The target is a DUF427 domain-containing protein from Methylobacteriaceae.

Target sequence: MAADGRTLKVVHRASGTVLAEGPTGWGMTRFDGGIYIRRRHLVGGTFSVGIVPGLCVYKGFYLSLDYTPPDGPVERALGWIYVVPNPLLPFIWYRVAVPKDHPALDCIA

Starting nanobody, numbered sequentially along the chain: QVQLVESGGGLVQAGGSLRLSCAASGRTSTLKNVGWFRQAQGKEREFVATITLSNGNTYYTNSVKGRFTISRDDATNTVYLQMNSLKPEDTAIYYCAAAVVNFGPLATIPELYDYWGQGTQVTVSS

Structure prediction before any mutation:
């Protein structure tokens, strides 16, 4: 994946918090209905491991992530993180992922 | 981003004590877990201890429970590892690491940590 230089922001709509911001490409990768975010690009609020693990037979084993904005209630299972991923998909490994079309999020290029 | 600097390592006789410090600078408000790992010569880096910054909860690998204590000082952005009753098998380079996701007690493998210090040598003589 090559970087295209454009900045992608992911905004938590209800709080207005920018939860992630970084360059589109390797840093912030759109893949299979998600945005896979290098953790260095997480900027606001807190992602925490939730209680529900999961398995995608294609992408691997993941943990759900809850998101807590600085001044609002938790968004349960808003994201996920692959911790035993498919080795052919290096851009998803240990990245925080969020859905690109979730009603709680605004994705701004 | 975040820089981590360890200090406090050295040579100590078995049964002795050392306190390691990990000073964090930069965007430290993004950090959610801070942990210690160690690497003995010829071995893989192994988990020692982690602290969850939101609630102060701690978790330790079994071989150090009761001997090591991880703690923090939020005013100085510093995390400590108090190492008591040291044994020769504790000899290693000790690394401080920090994660931007709150993994809580599951923060036990290096791949979950985003920032790393350069390490400090601890040598325990028999």
């Amino acid at each position: 994946m090559a970087a295209d230089g454009r900045t992608l922001k992911v905004v938590h709509r209800a709080s207005g918090t920018v939860l992630a911001e970084g360059p589109t490409g390797w840093g912030m990768t759109r893949f299979d209905g998600g945005i896979y975010i290098r953790r260095r690009h997480l900027v606001g609020g807190t992602f925490s491991v939730g209680i529900v693990p999961g398995l995608c037979v294609y992408k691997g084993f993941y943990l759900s992530l809850d998101y807590t904005p600085p001044d609002g209630p938790v968004e349960r299972a808003l994201g996920w993180i692959y911790v035993v991923p498919n080795p052919l998909l290096p851009f998803i490994w240990y990245r925080v992922a969020v859905p690109k079309d979730h009603p709680a999020l605004d994705c701004i290029a | 981003q975040v820089q981590l600097v360890e200090s406090g390592g050295g040579l100590v006789q078995a049964g002795g004590s050392l306190r390691l410090s990990c000073a964090a600078s930069g965007r430290t408000s993004t950090l959610k877990n801070v942990g210690w790992f160690r690497q003995a010569q010829g071995k893989e880096r192994e988990f020692v201890a982690t602290i969850t910054l939101s609630n102060g909860n701690t978790y330790y690998t079994n071989s150090v429970k009761g001997r090591f204590t991880i703690s923090r000082d939020d005013a100085t952005n510093t995390v400590y590892l108090q190492m008591n009753s040291l044994k020769p098998e504790d000899t290693a380079i000790y690394y401080c690491a920090a994660a931007v996701v709150n993994f809580g007690p599951l923060a036990t493998i290096p791949e979950l940590y985003d920032y790393w210090g350069q390490g400090t040598q601890v040598t325990v003589s028999s």

All structures and binding outcomes here are computed predictions, with no affinity measurements behind them.

Candidate 1 carries Lys32→His + Glu111→Met. The binder's Lys32, in CDR1, rests on target Thr46, while Glu111, in CDR3, touches target Tyr94 and hydrogen-bonds through its backbone to target Arg39. The candidate ranks level with the start, which is retained. These contacts survive, and His32 adds a hydrogen bond to Thr46. The charge at 111 seems dispensable, as suits a bond made by the backbone.

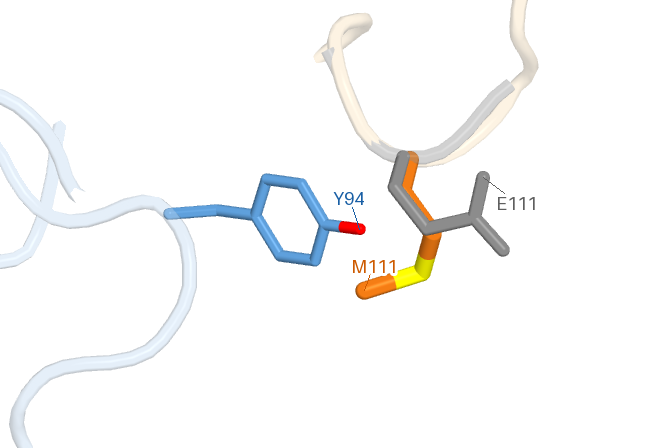
Glu111→Met beside target Tyr94, with old side chains gray, new ones orange and target residues blue. In every panel, a dashed line is a polar contact in that particular model; the text counts only contacts that most of the models share.

Candidate 2 introduces Asn102→Asp + Phe103→Met + Leu112→Phe in CDR3. Asn102 pairs backbone to backbone with target strand residues Phe47 and Val49, Phe103 contacts target Val49 and Ile81, and Leu112 meets target Tyr94. It ranks better and becomes the best design so far. Asp102 preserves the pairing and Met103 only grazes Val49, but Phe112 spans target Ile81, Val83 and Tyr94, and the binder's Leu106 reaches target Leu63. Wider hydrophobic coverage may explain the gain, though no mutation is tested alone.

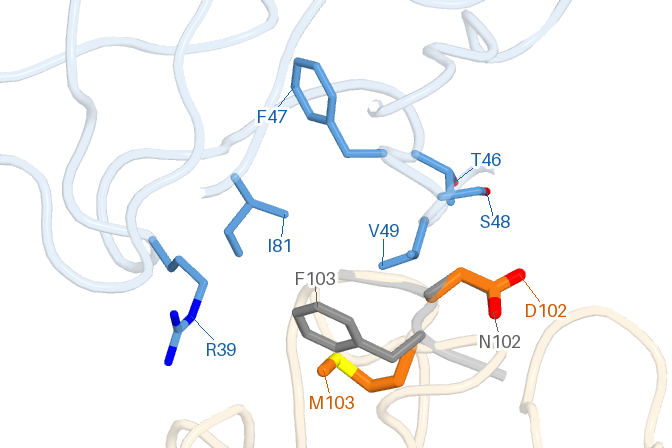
Asn102→Asp + Phe103→Met near target Phe47, Ser48, Val49 and Ile81.

Candidate 3 combines Val34→Thr + Leu106→Tyr. Val34, in CDR1, has no lasting target contact, whereas Leu106, in CDR3, lies against target Val49, Leu63 and Val83. The ranking hardly moves, and neither mutation is adopted. Tyr106 keeps Val49 and Leu63 but gives up Val83, so this greasy patch appears to accept a ring as well.

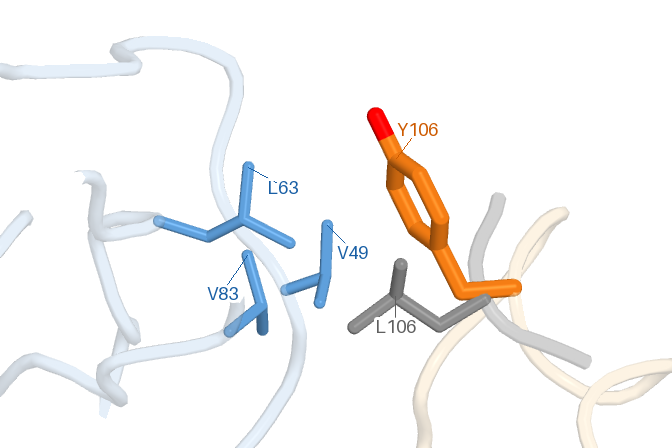
Leu106→Tyr with target Val49, Leu63 and Val83.

In candidate 4, Lys32→His + Val101→Gln alters the residues touching target Thr46 and Phe47, respectively. It is predicted to bind far worse, and no reliable complex emerges. Since His32 is tolerated in candidate 1, the likelier cause is polar Gln101 displacing a compact hydrophobic partner for Phe47.

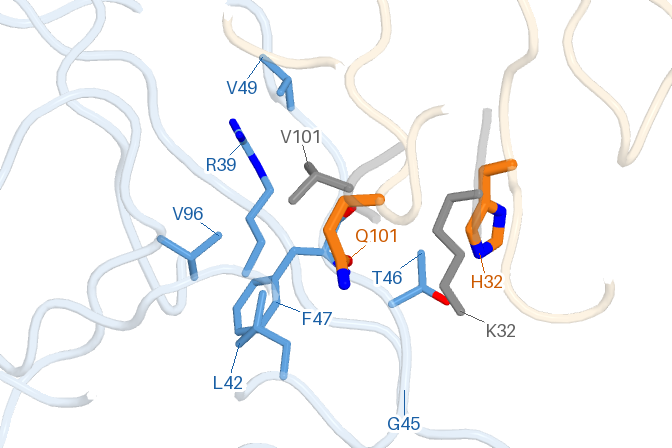
Val101→Gln + Lys32→His near target Thr46 and Phe47.

Candidate 5 carries Asp102→Glu + Met103→Trp + Phe112→Leu. These replace the strand-pairing residue, a light contact with target Val49, and the ring covering target Ile81, Val83 and Tyr94. Predicted binding is essentially unchanged, so candidate 2 stays. Glu102 maintains the pairing, Leu112 retreats to Tyr94, and Trp103 covers target Arg39, Val49 and Ile81. Added bulk at 103 may offset the loss at 112.

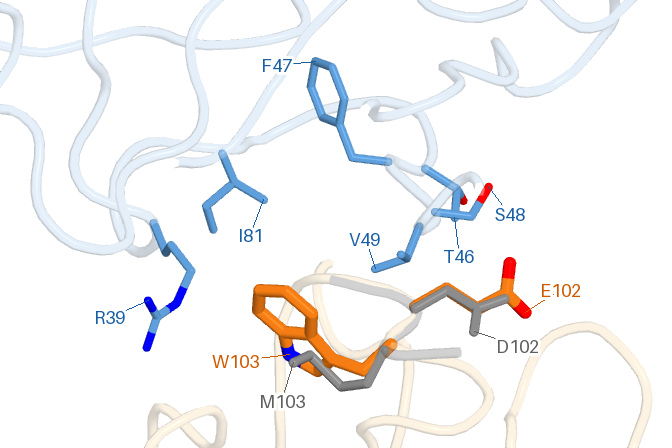
Asp102→Glu + Met103→Trp near target Arg39, Ser48, Val49 and Ile81.

Phe112→Ile + Tyr115→Gln, candidate 6, removes that same ring and another CDR3 aromatic that brushes target Arg40. This pair ranks worse. Ile112 only skims target Arg39 and Tyr94, Gln115 makes no steady contact, and the binder's Leu106 leaves target Val49. Thinner packing is the probable cost.

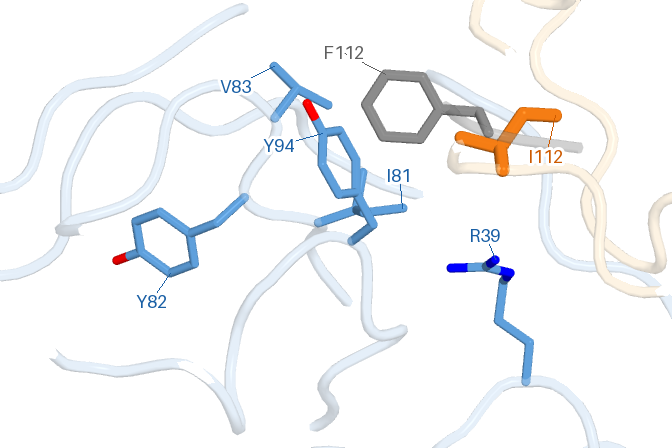
Phe112→Ile with target Arg39, Ile81, Val83 and Tyr94.

Candidate 7 applies Asp102→Gly + Phe112→Tyr + Asp114→Gly to the strand-pairing residue, the ring on target Tyr94, and the CDR3 acid that forms a salt bridge with target Arg39. It ranks far worse, with no dependable placement on the target. The glycines could loosen the loop, and Gly114 cannot form the salt bridge, but the individual effects are unresolved.

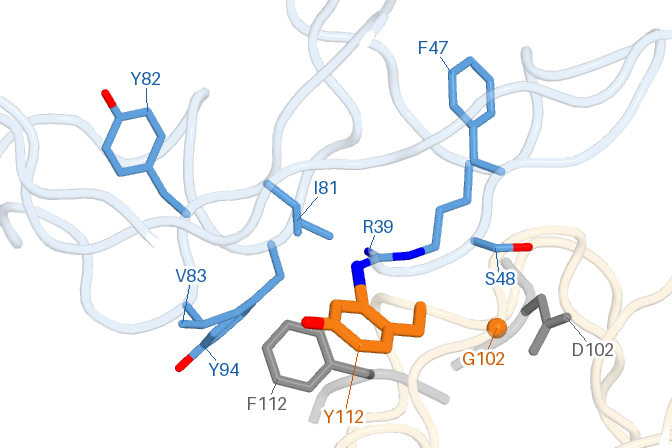
Phe112→Tyr + Asp102→Gly near target Ser48, Ile81, Val83 and Tyr94.

Candidate 8 makes the CDR3 mutations Tyr113→Phe + Asp114→Gln. Tyr113 lightly touches target Arg39, the salt-bridge partner of Asp114. Predicted binding is far worse, and the binding mode is uncertain. As in candidate 7, the negative charge at 114 is gone, suggesting that the ion pair matters.

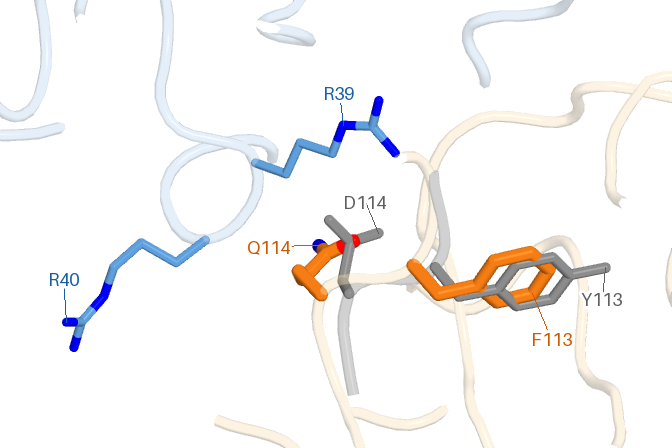
Asp114→Gln + Tyr113→Phe beside target Arg39 and Arg40.

With Lys32→Arg + Asp102→Pro, candidate 9 changes the contact with target Thr46 and the residue paired with target Phe47 and Val49. It ranks far below the best design so far and yields no credible complex. Proline lacks a backbone amide hydrogen, so it probably disrupts the pairing.

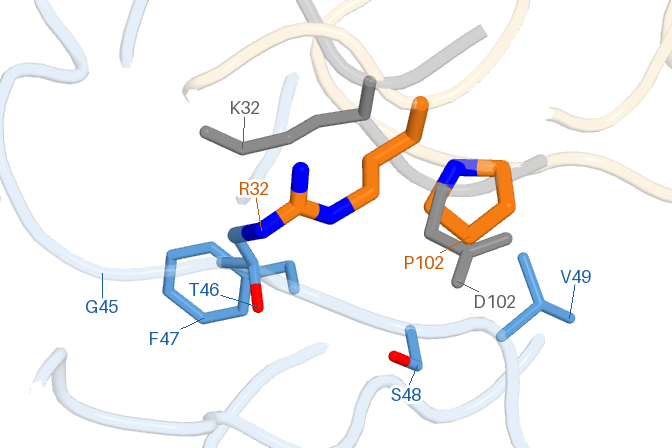
Asp102→Pro + Lys32→Arg along target Thr46, Phe47, Ser48 and Val49.

Candidate 10 contains Thr30→Ser + Leu106→Asp. Thr30, in CDR1, grazes target Leu42, and Leu106 covers target Val49, Leu63 and Val83. The design is predicted to bind far worse and cannot be placed with confidence. Burying a carboxylate against these nonpolar side chains would be costly, although Ser30 may contribute too.

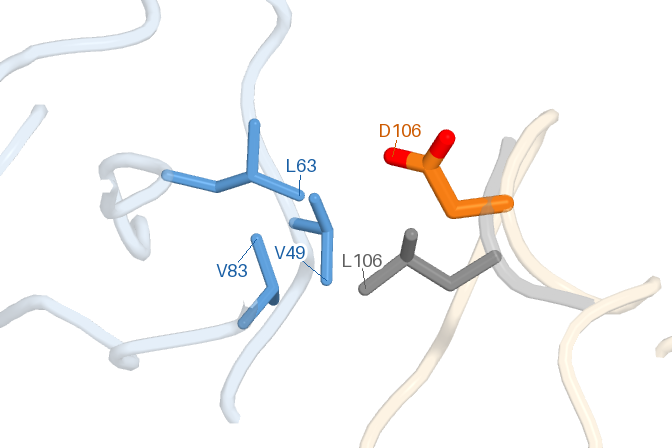
Leu106→Asp with target Val49, Leu63 and Val83.

Candidate 11, Leu106→Met + Phe112→Leu + Asp114→Gly, changes the residues on target Leu63, Tyr94 and Arg39, respectively. It ranks far worse, without a trustworthy structure. Met106 remains hydrophobic and Leu112 is tolerated in candidate 5, so the missing salt bridge is the leading suspect.

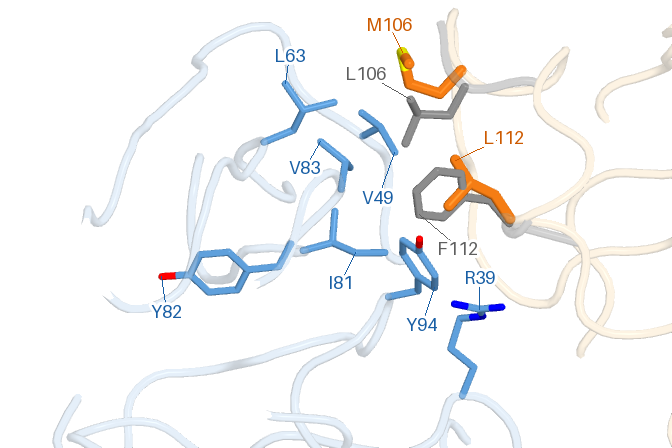
Leu106→Met + Phe112→Leu, overlaid on the earlier design's pose, near target Leu63, Val83 and Tyr94.

Candidate 12 rewrites a CDR3 stretch with Val100→Gln + Val101→Trp + Asp102→Phe. The original residues contact target Arg39, Phe47 and Ser48, respectively. Its ranking is far worse, and its position on the target is unresolved. The large rings may crowd the segment that pairs with the target strand.

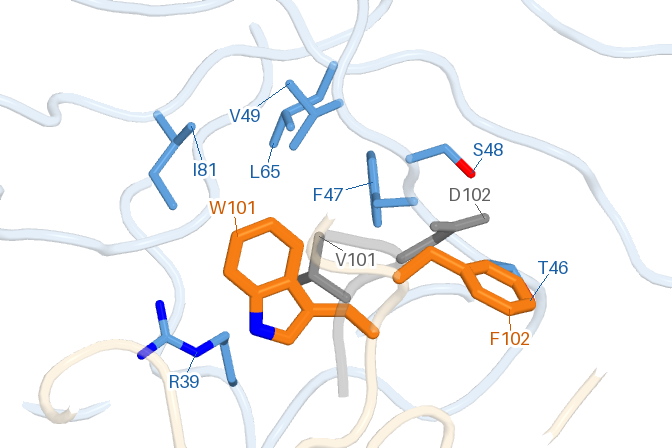
Val101→Trp + Asp102→Phe near target Phe47, Ser48 and Val49.

Candidate 13 tests Lys32→Tyr + Leu106→Tyr, replacing the residue on target Thr46 and the one on target Val49, Leu63 and Val83. It is predicted to bind better and succeeds candidate 2 as the best design so far. Tyr32 rests on Thr46, and Tyr106 on Val49 and Leu63. The binder's Asp102 gains a hydrogen bond to target Ser48, Met103 reaches target Ile81, and Gln1 bonds to the backbone of target Arg40. Because Tyr106 brings no gain in candidate 3, the benefit may come from the broad ring of Tyr32 or from the combination.

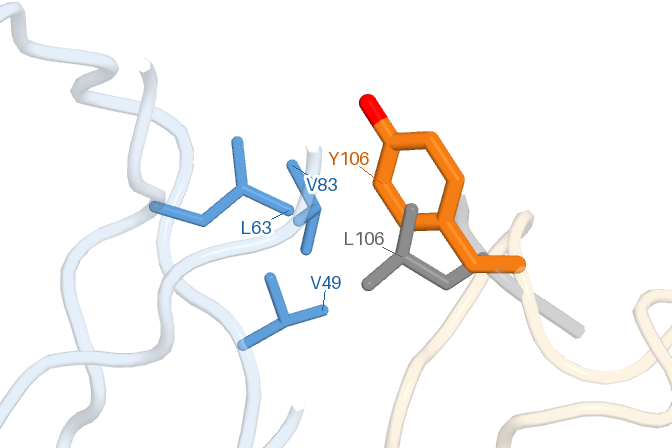
Leu106→Tyr beside target Val49, Leu63 and Val83.

Candidate 14 carries Arg27→Ala + Val100→Leu. Arg27, in CDR1, brushes target Val43, and Val100 now sits against target Leu42. The result ranks worse. Ala27 loses contact, and Leu100 lies on target Arg39 instead, suggesting that valine fits the Leu42 site more closely.

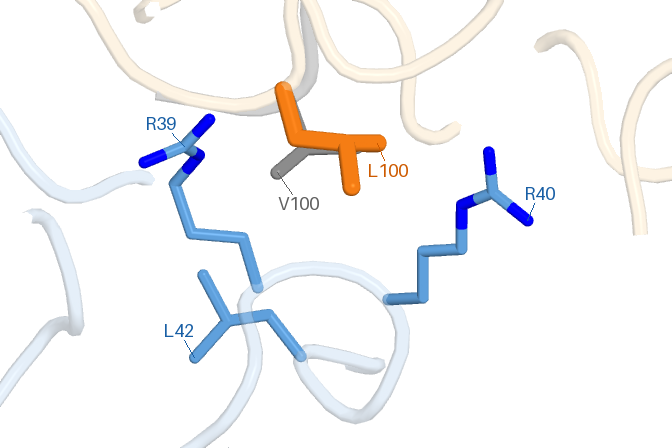
Val100→Leu with target Arg39, Arg40 and Leu42.

Candidate 15 introduces Val34→Thr + Ile109→Arg, in CDR1 and CDR3, where neither residue touches the target consistently. It ranks better, and both mutations are carried forward. Thr34 stays clear of the target, and Arg109 only grazes target Val83 and Tyr94. These contacts do not explain the improvement.

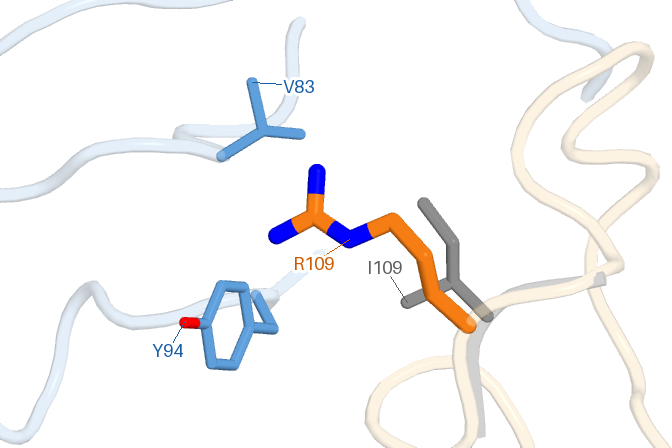
Ile109→Arg near target Val83 and Tyr94.

Candidate 16 restores starting residues through Met103→Phe + Tyr106→Leu. Met103 contacts target Ile81, and Tyr106 covers target Val49 and Leu63. Predicted binding is worse. Phe103 spreads over target Arg39, Val49 and Ile81, but Leu106 barely reaches Leu63, while the binder's Phe112 loses Ile81 and Val100 leaves target Leu42. The loop's side chains seem to fit as a set, so extra contact at one position can cost its neighbors.

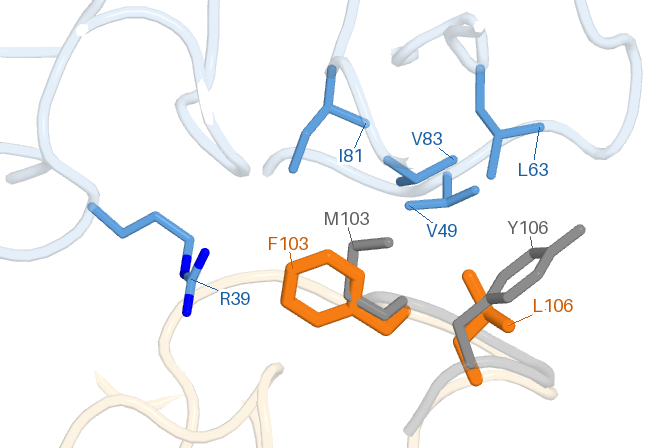
Met103→Phe + Tyr106→Leu near target Val49, Leu63 and Ile81.

In candidate 17, Val100→Gly + Tyr115→Glu replaces the residues lying on target Leu42 and Arg40. It ranks far worse. Gly100 makes only faint contact, and Glu115 does not engage Arg40 despite its opposite charge. The binder also loses hydrogen bonds to target Ser48, Arg39 and Arg40, which probably outweighs a new one from Arg109 to the backbone of target Val83.

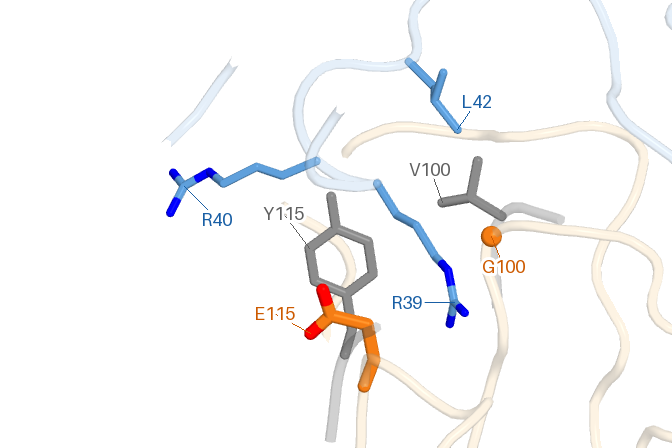
Val100→Gly + Tyr115→Glu with target Arg39, Arg40 and Leu42.

Candidate 18 makes the CDR1 mutations Thr30→Ser + Asn33→Thr. Thr30 now rests on target Val43, while Asn33 has no stable contact. The design is predicted to bind far worse. Neither new residue holds the target, and CDR3 loses its packing on target Leu42 and Arg40. The threonine methyl at 30 may help seat the binder, consistent with candidate 10, though Ser30 is never tested alone.

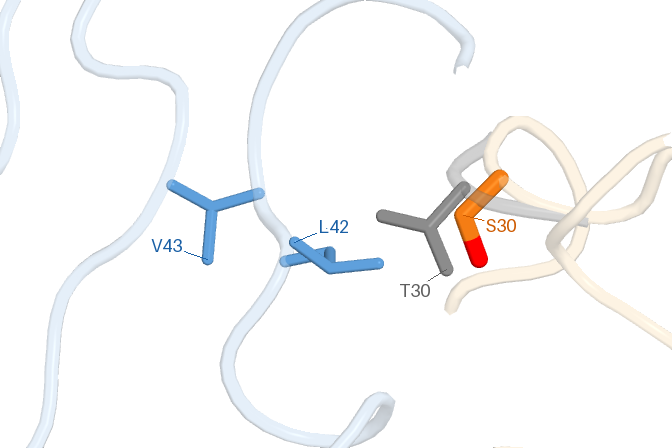
Thr30→Ser beside target Leu42 and Val43.

Candidate 15 is the best design overall. It combines the mutations of candidates 2, 13 and 15, ranks far better than the start, and has a confidently predicted interface.

Final sequence: QVQLVESGGGLVQAGGSLRLSCAASGRTSTLYNTGWFRQAQGKEREFVATITLSNGNTYYTNSVKGRFTISRDDATNTVYLQMNSLKPEDTAIYYCAAAVVDMGPYATRPEFYDYWGQGTQVTVSS

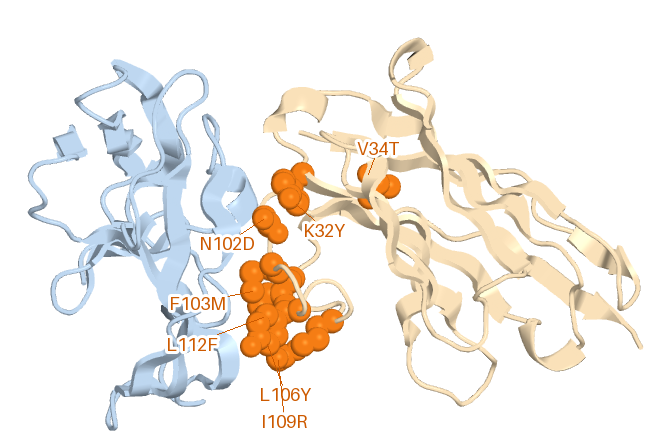
The final complex, with the target pale blue, the binder pale orange and side chains that differ from the start as orange spheres.

For this target, the predictions favor an interface carried mainly by CDR3. Binder position 102 pairs with the backbone of target Phe47 and Val49 and accommodates Asp, Asn or Glu, while Asp114 supplies the negative charge for target Arg39. Compact valines at 100 and 101 suit target Leu42 and Phe47. Met103, Tyr106 and Phe112 together cover the hydrophobic surface of target Val49, Leu63, Ile81, Val83 and Tyr94, and Tyr115 lies against target Arg40. In CDR1, the favored residues are Thr30 on target Val43 and Tyr32 on target Thr46. Thr34 and Arg109 are favored as a pair, for unclear reasons.

Although every mutation is tested in combination, the predictions argue against removing the acid at 114, placing Gly, Pro or Phe at 102, putting a charge at 106, replacing either valine at 100 or 101, or trimming Thr30 or Tyr115.